Scientist: The target is a Peptidase A2 domain-containing protein from Chloroflexota: MTAIYTFNYDTSYNPSIPSVDLEIGPALGEMAMELKAVVDSGADASLVPIHYLQQLGARRSRKAWMRGTTGERVLVDLYAVAIRIGPYQQGLLDVVGTTIDDEVIIGRDVLNHLTVTLNGPASVVELLA

The starting nanobody is: EVQLVESGGGLVQPGGSLRLSCAASGRTFGIRGNGWFRQAPGKGRELVASIIAKNGITYYPDSVEGRFTISRDNAKRMVYLQMNSLRAEDTAVYYCAALARLSGTDYEVYWGQGTQVTVSS

Folding the sequences together gives this model.
Amino acid sequence: MTAIYTFNYDTSYNPSIPSVDLEIGPALGEMAMELKAVVDSGADASLVPIHYLQQLGARRSRKAWMRGTTGERVLVDLYAVAIRIGPYQQGLLDVVGTTIDDEVIIGRDVLNHLTVTLNGPASVVELLA
Amino acid sequence: EVQLVESGGGLVQPGGSLRLSCAASGRTFGIRGNGWFRQAPGKGRELVASIIAKNGITYYPDSVEGRFTISRDNAKRMVYLQMNSLRAEDTAVYYCAALARLSGTDYEVYWGQGTQVTVSS
């Protein structure tokens, strides 16, 4: 039996942006916080501002290099978290801790596990379970 | 396009203080946040301070926590780095950075030219 879960677009943006409610906690732990997360199929990895990760007590798992749009390399920290989006749960996910932006982004590292519909006319994101 | 110009670098004794300034000009529309990075010879650039434009939240790595403070004056289009209790290992070229989101995870990072900070007795 397939269930459809829906999430409203975030209307604080103009035009409004596809987003989901993301529950997040320390890796292998309980969810401790709910955030709005932008759905971004153009992103290789999911991004979470470090101040949320510090608030969660999320453990820094390792460092990695990210390549910027102009070819520069920047050393970033990865943090181990657990997430839930509707019916989908993942007890261990490495997210990129970001420092200069407050946006939470769900990228293909998560989206590739989901069937997601961007229903623009209804301004909702639909997930199939 | 955003232009960033750093100033305030120089020679300082260990334990001393220095304040770096970063003037922004050009198209500052869409700037999501600002950071200060440093680069010592033979090493990559490392972040030493950042500030989120939307809410003013700051971040510092352990190596400078409690010693460095970033601040932003939107009216003057200035970003500052107050560096206290300076150590020899803080010697580096310091770069101001501004982050603009273009689309998705496409970010453009604008850099200044850098300003040298040398901590030496």

Numbering each chain sequentially, how does the nanobody sit?

Colleague: Mostly against the target's loop from T99 to E103. Binder R32 and R101 form salt bridges with its acidic end, while binder F37, L47, I52 and L99 pack along it. Binder I57 and Y59 reach a target helix at H51 and I50. Every structure here, and every gain, loss or tie, is a computational estimate rather than a measurement.

Scientist: Assume the first round introduces G104E into the binder's CDR3. Is binding predicted to drop?

Colleague: Yes, it is predicted to drop. The glycine has no stable contact, and the variant has no reliable pose. Glutamate may be repelled by this acidic surface. The starting design remains our template, the best so far.

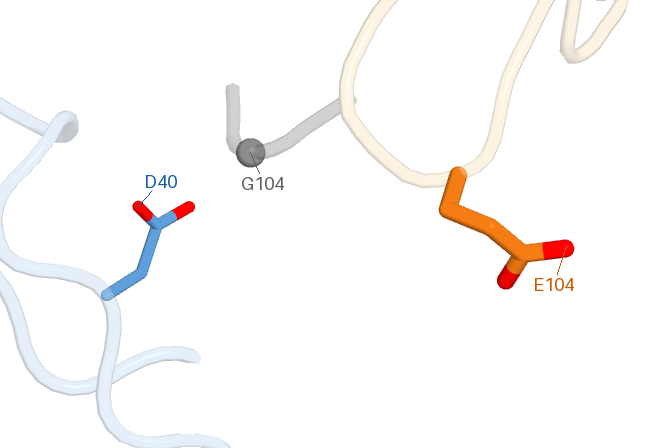
G104E laid onto the earlier pose near target D40, with the old side chain gray, the new one orange and target residues blue. These views use one predicted model apiece and draw its polar contacts as dashes; the text follows the consensus of the predictions, so the two can differ.

Scientist: Characterise the effect of I52F, in CDR2.

Colleague: Unfavourable: predicted binding suffers. Isoleucine rests against target D101 and D102, and with phenylalanine the placement becomes uncertain. The ring is probably too bulky.

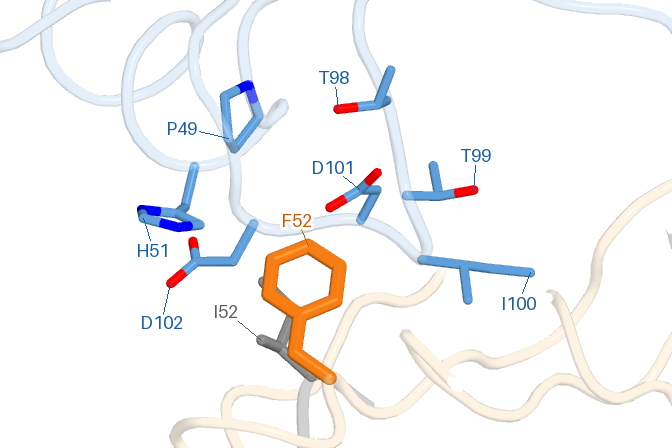
I52F with target H51, D101 and D102.

Scientist: Is V109Y, in CDR3, likely to make the binder stickier?

Colleague: Yes, likely stickier. Valine only grazes target E72, whereas the longer tyrosine lies against target V74, plausibly burying more hydrophobic surface. Binder G33 also gains a backbone-to-backbone hydrogen bond with target I100. This becomes the template.

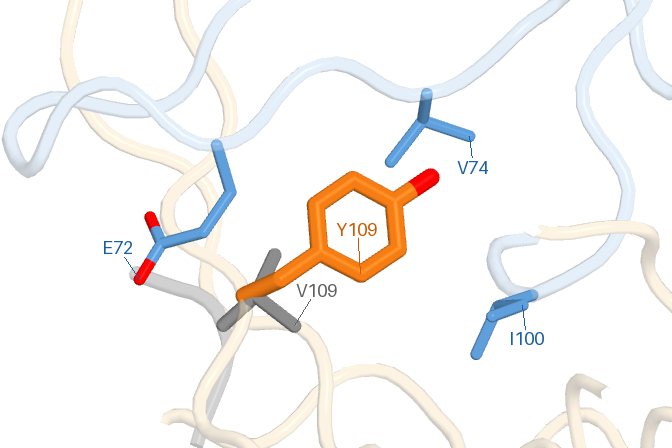
V109Y with target E72, V74 and I100.

Scientist: Weaker or stronger: the binder with T105P, also in CDR3?

Colleague: Weaker, by prediction. Threonine hydrogen-bonds to target D44 and touches A45. Proline cannot donate that bond and restricts the backbone, which may explain why no convincing pose emerges.

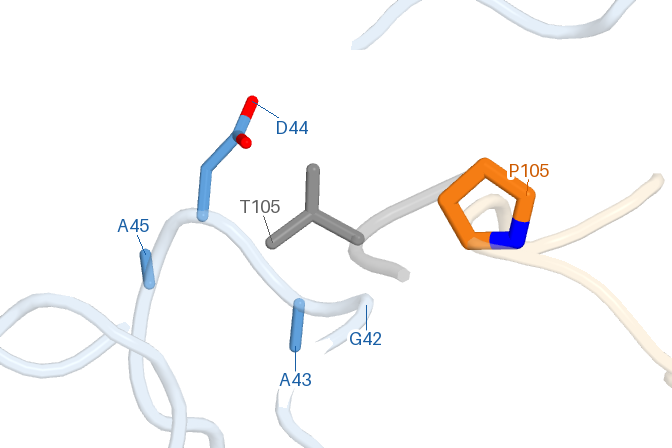
T105P laid onto the earlier pose beside target D44 and A45.

Scientist: Suppose CDR2 takes I57L. Does predicted binding fall?

Colleague: Yes, it falls. Isoleucine leans on target H51, and the leucine variant cannot be placed with confidence. The contacts don't explain why so small a change matters.

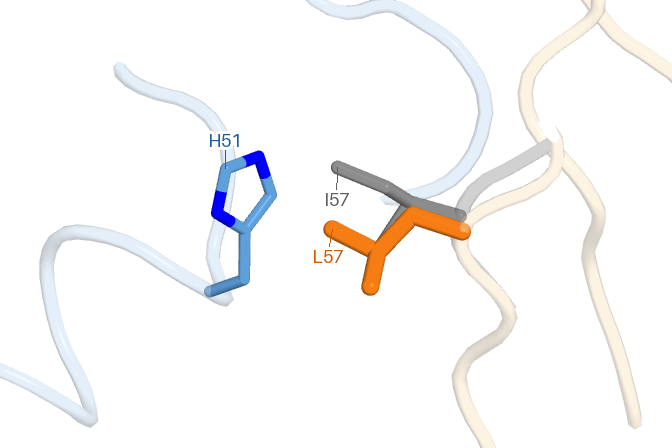
I57L next to target H51.

Scientist: How would you characterise S50E and I52T in CDR2, together with L102S in CDR3?

Colleague: Very unfavourable: predicted binding suffers badly, with no dependable pose. In the template, binder S50 hydrogen-bonds to target T99's backbone, binder I52 covers target I100 to D102, and binder L102 touches target T69. Added charge or lost hydrophobic bulk could be responsible, but no substitution can be singled out.

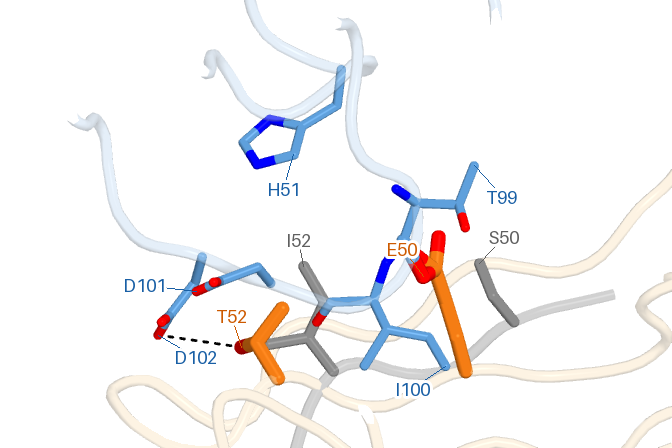
I52T and S50E among target H51 and T99 to D102.

Scientist: Are R32Y and G35Q in CDR1, plus N55F in CDR2, likely to make it stickier?

Colleague: No, likely far less sticky, and the pose is unresolved. Binder R32 bridges to target D101 and E103, binder N55 hydrogen-bonds to target D102, and binder G35 brushes target I100. Losing polar partners for those acids seems costly, though the three changes cannot be separated.

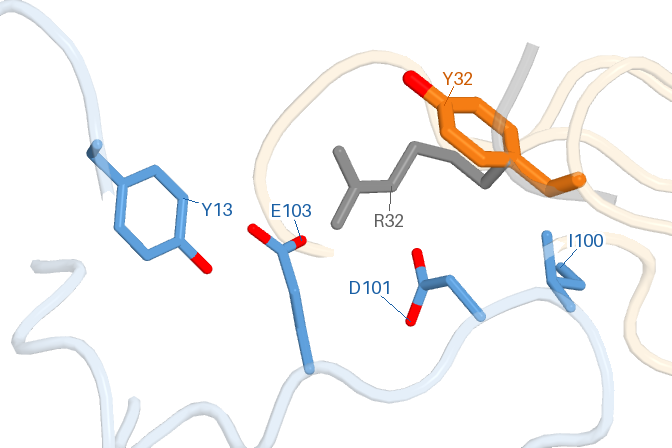
R32Y with target Y13, I100, D101 and E103.

Scientist: Weaker or stronger with G33S, in CDR1?

Colleague: Much weaker, as modelled. Glycine makes that backbone bond to target I100, and with serine there is no trustworthy pose. Perhaps this arrangement leaves no room for a side chain. The template still carries only V109Y.

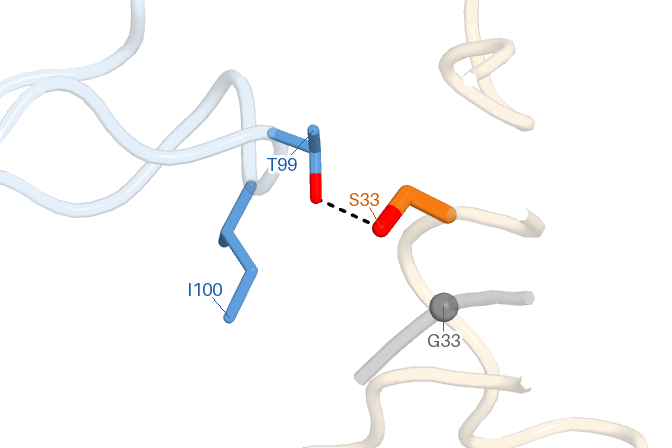
G33S beside target T99 and I100.

Scientist: Assume I57L comes with A97P and Y107R in CDR3. Is binding predicted to drop?

Colleague: No, it is predicted to rise sharply. Binder residue 107 trades packing on target L47 for salt bridges with target D101 and E103, a natural charge match. Proline touches target I100, where alanine had no steady partner, and leucine contacts target Y52 as well as H51.

The interface also shifts. Binder R32 moves a salt bridge from target D101 to D102, binder S50 gains packing and a hydrogen bond with target H51, and binder F37 leaves target V74 and I100. All three substitutions enter the template, and this round cannot divide the credit.

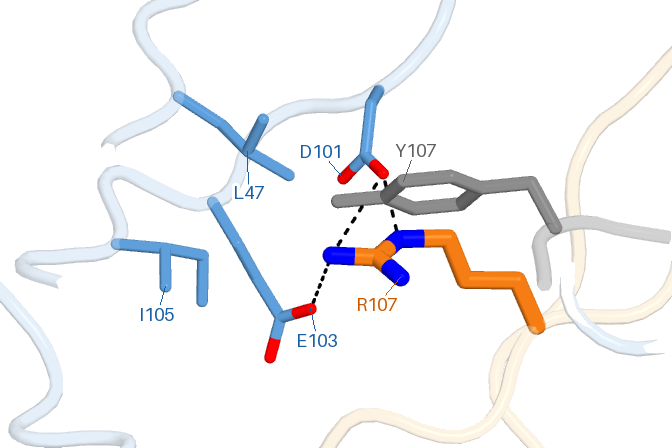
Y107R, with the old binder laid onto the new pose, near target L47, D101, E103 and I105.

Scientist: Characterise G33S on this template.

Colleague: Favourable: predicted binding improves. Glycine now only skims target I100, while serine packs against I100 and D101 and hydrogen-bonds to D101's backbone. Binder F37 regains target I100, and binder Y109 bonds to that residue's backbone. The shifted interface apparently accommodates a substitution that failed earlier, and S33 joins the template.

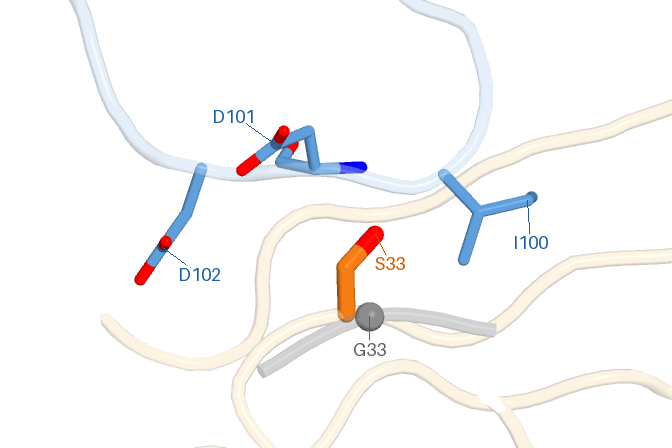
G33S with target I100, D101 and D102.

Scientist: Is F29S, in CDR1, likely to make it stickier?

Colleague: No, likely about unchanged. Neither side chain makes lasting contact with the target, and the template keeps F29.

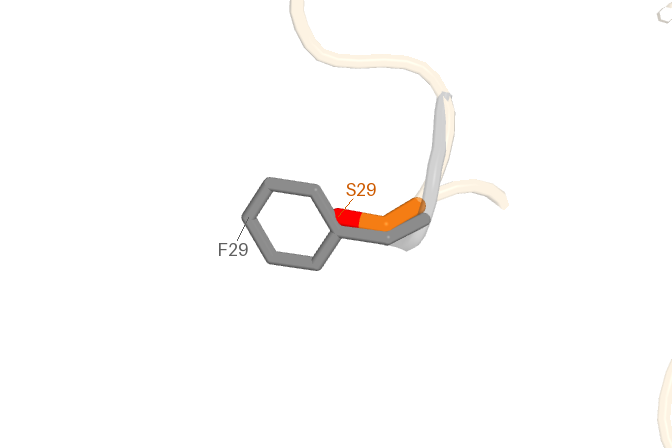
F29S, with no target residue close enough to draw.

Scientist: Weaker or stronger: L57M and Y59M in CDR2, with T105R in CDR3?

Colleague: Weaker, in the prediction. The methionines keep the same partners on the target helix. Arginine retains threonine's current contact with target Y13, adding packing on target I17 and salt bridges to D40 and E103. However, binder S33 loses its bond to target D101's backbone. That loss, or the methionines' flexibility, may outweigh the new salt bridges, but the cause isn't isolated.

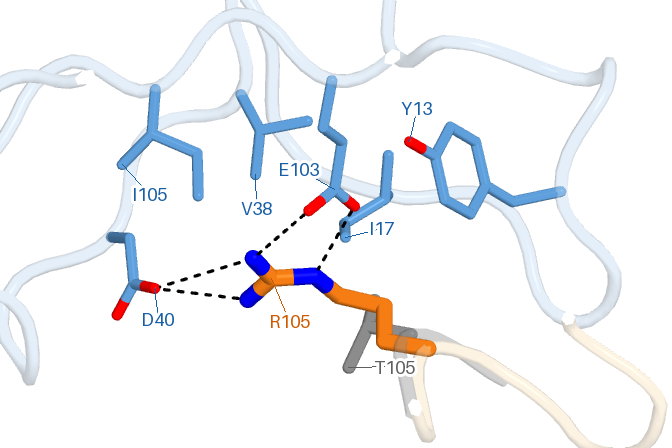
T105R with target Y13, I17, D40 and E103.

Scientist: Suppose CDR2 takes I52E. Is binding expected to drop?

Colleague: Yes, it is expected to drop steeply, leaving no credible pose. Isoleucine nestles among target H51, Y52 and D102, so glutamate would presumably bury a negative charge beside another. Taken with I52F, this suggests both size and hydrophobicity matter here.

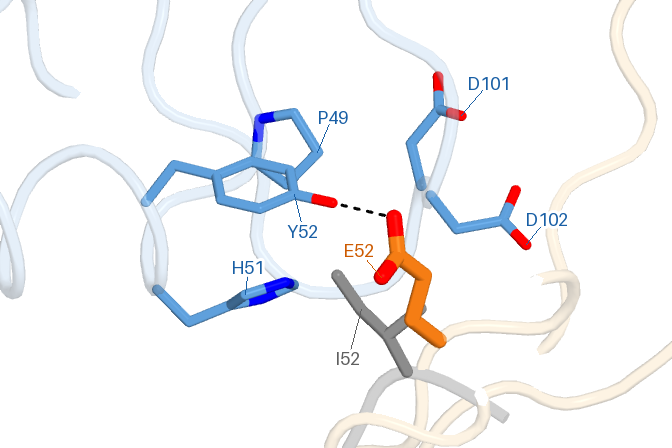
I52E among target H51, Y52, D101 and D102.

Scientist: What is the effect of D106E, in CDR3?

Colleague: Neutral: predicted binding is essentially unaltered. The charge is the same and neither residue engages the target steadily, so D106 stays.

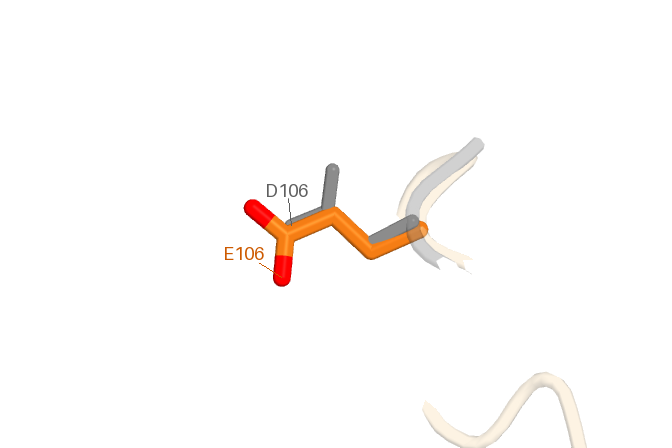
D106E, with no target residue within drawing range.

Scientist: Is restoring isoleucine with L57I likely to make it stickier?

Colleague: No, likely much less sticky. Both residues contact target H51, Y52 and Q55, but binder S50 loses its packing on target H51, and binder Y109 its bond to target I100's backbone. Isoleucine's earlier branch point may nudge the binder out of place. Since leucine fared worse before, the preference seems to depend on the surrounding interface.

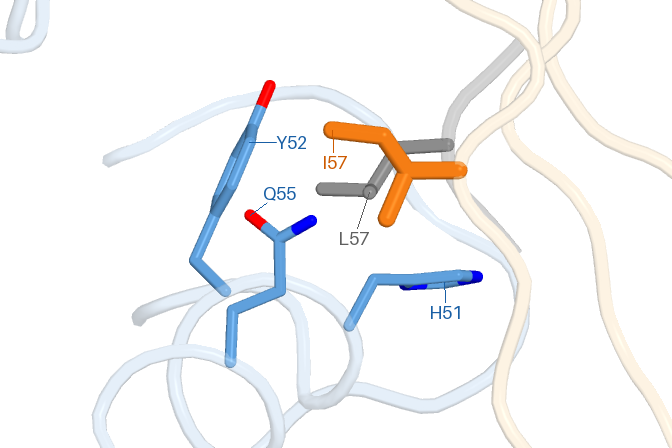
L57I against target H51, Y52 and Q55.

Scientist: Which design is best overall?

Colleague: The template with G33S, I57L, A97P, Y107R and V109Y. It has a confident pose and is predicted to bind far better than the start: EVQLVESGGGLVQPGGSLRLSCAASGRTFGIRSNGWFRQAPGKGRELVASIIAKNGLTYYPDSVEGRFTISRDNAKRMVYLQMNSLRAEDTAVYYCPALARLSGTDREYYWGQGTQVTVSS

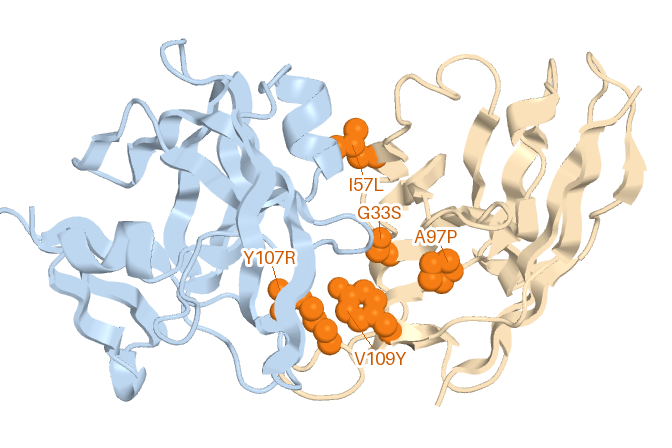
The final complex, target pale blue and binder pale orange, with side chains that differ from the start as orange spheres.

Scientist: What does this target want from a binder?

Colleague: The predictions favour positive charge facing the target's acidic D101, D102 and E103, supplied by binder R32, R101 and R107. They favour hydrophobic cover for target T99 and I100, from binder F37, L47, L99 and Y109, with binder S33, S50 and Y109 hydrogen-bonding to that loop's backbone. Against the target helix, they favour binder I52, L57 and Y59 for packing and polar N55 for a hydrogen bond.

Binder positions 29 and 106 tolerate the changes tried. The predictions disfavour an aromatic or acidic residue at binder position 52 and, in the earlier pose, glutamate at 104 or proline at 105. Extra salt bridges guarantee nothing, and serine at 33 and leucine at 57 are favoured only once the interface has shifted.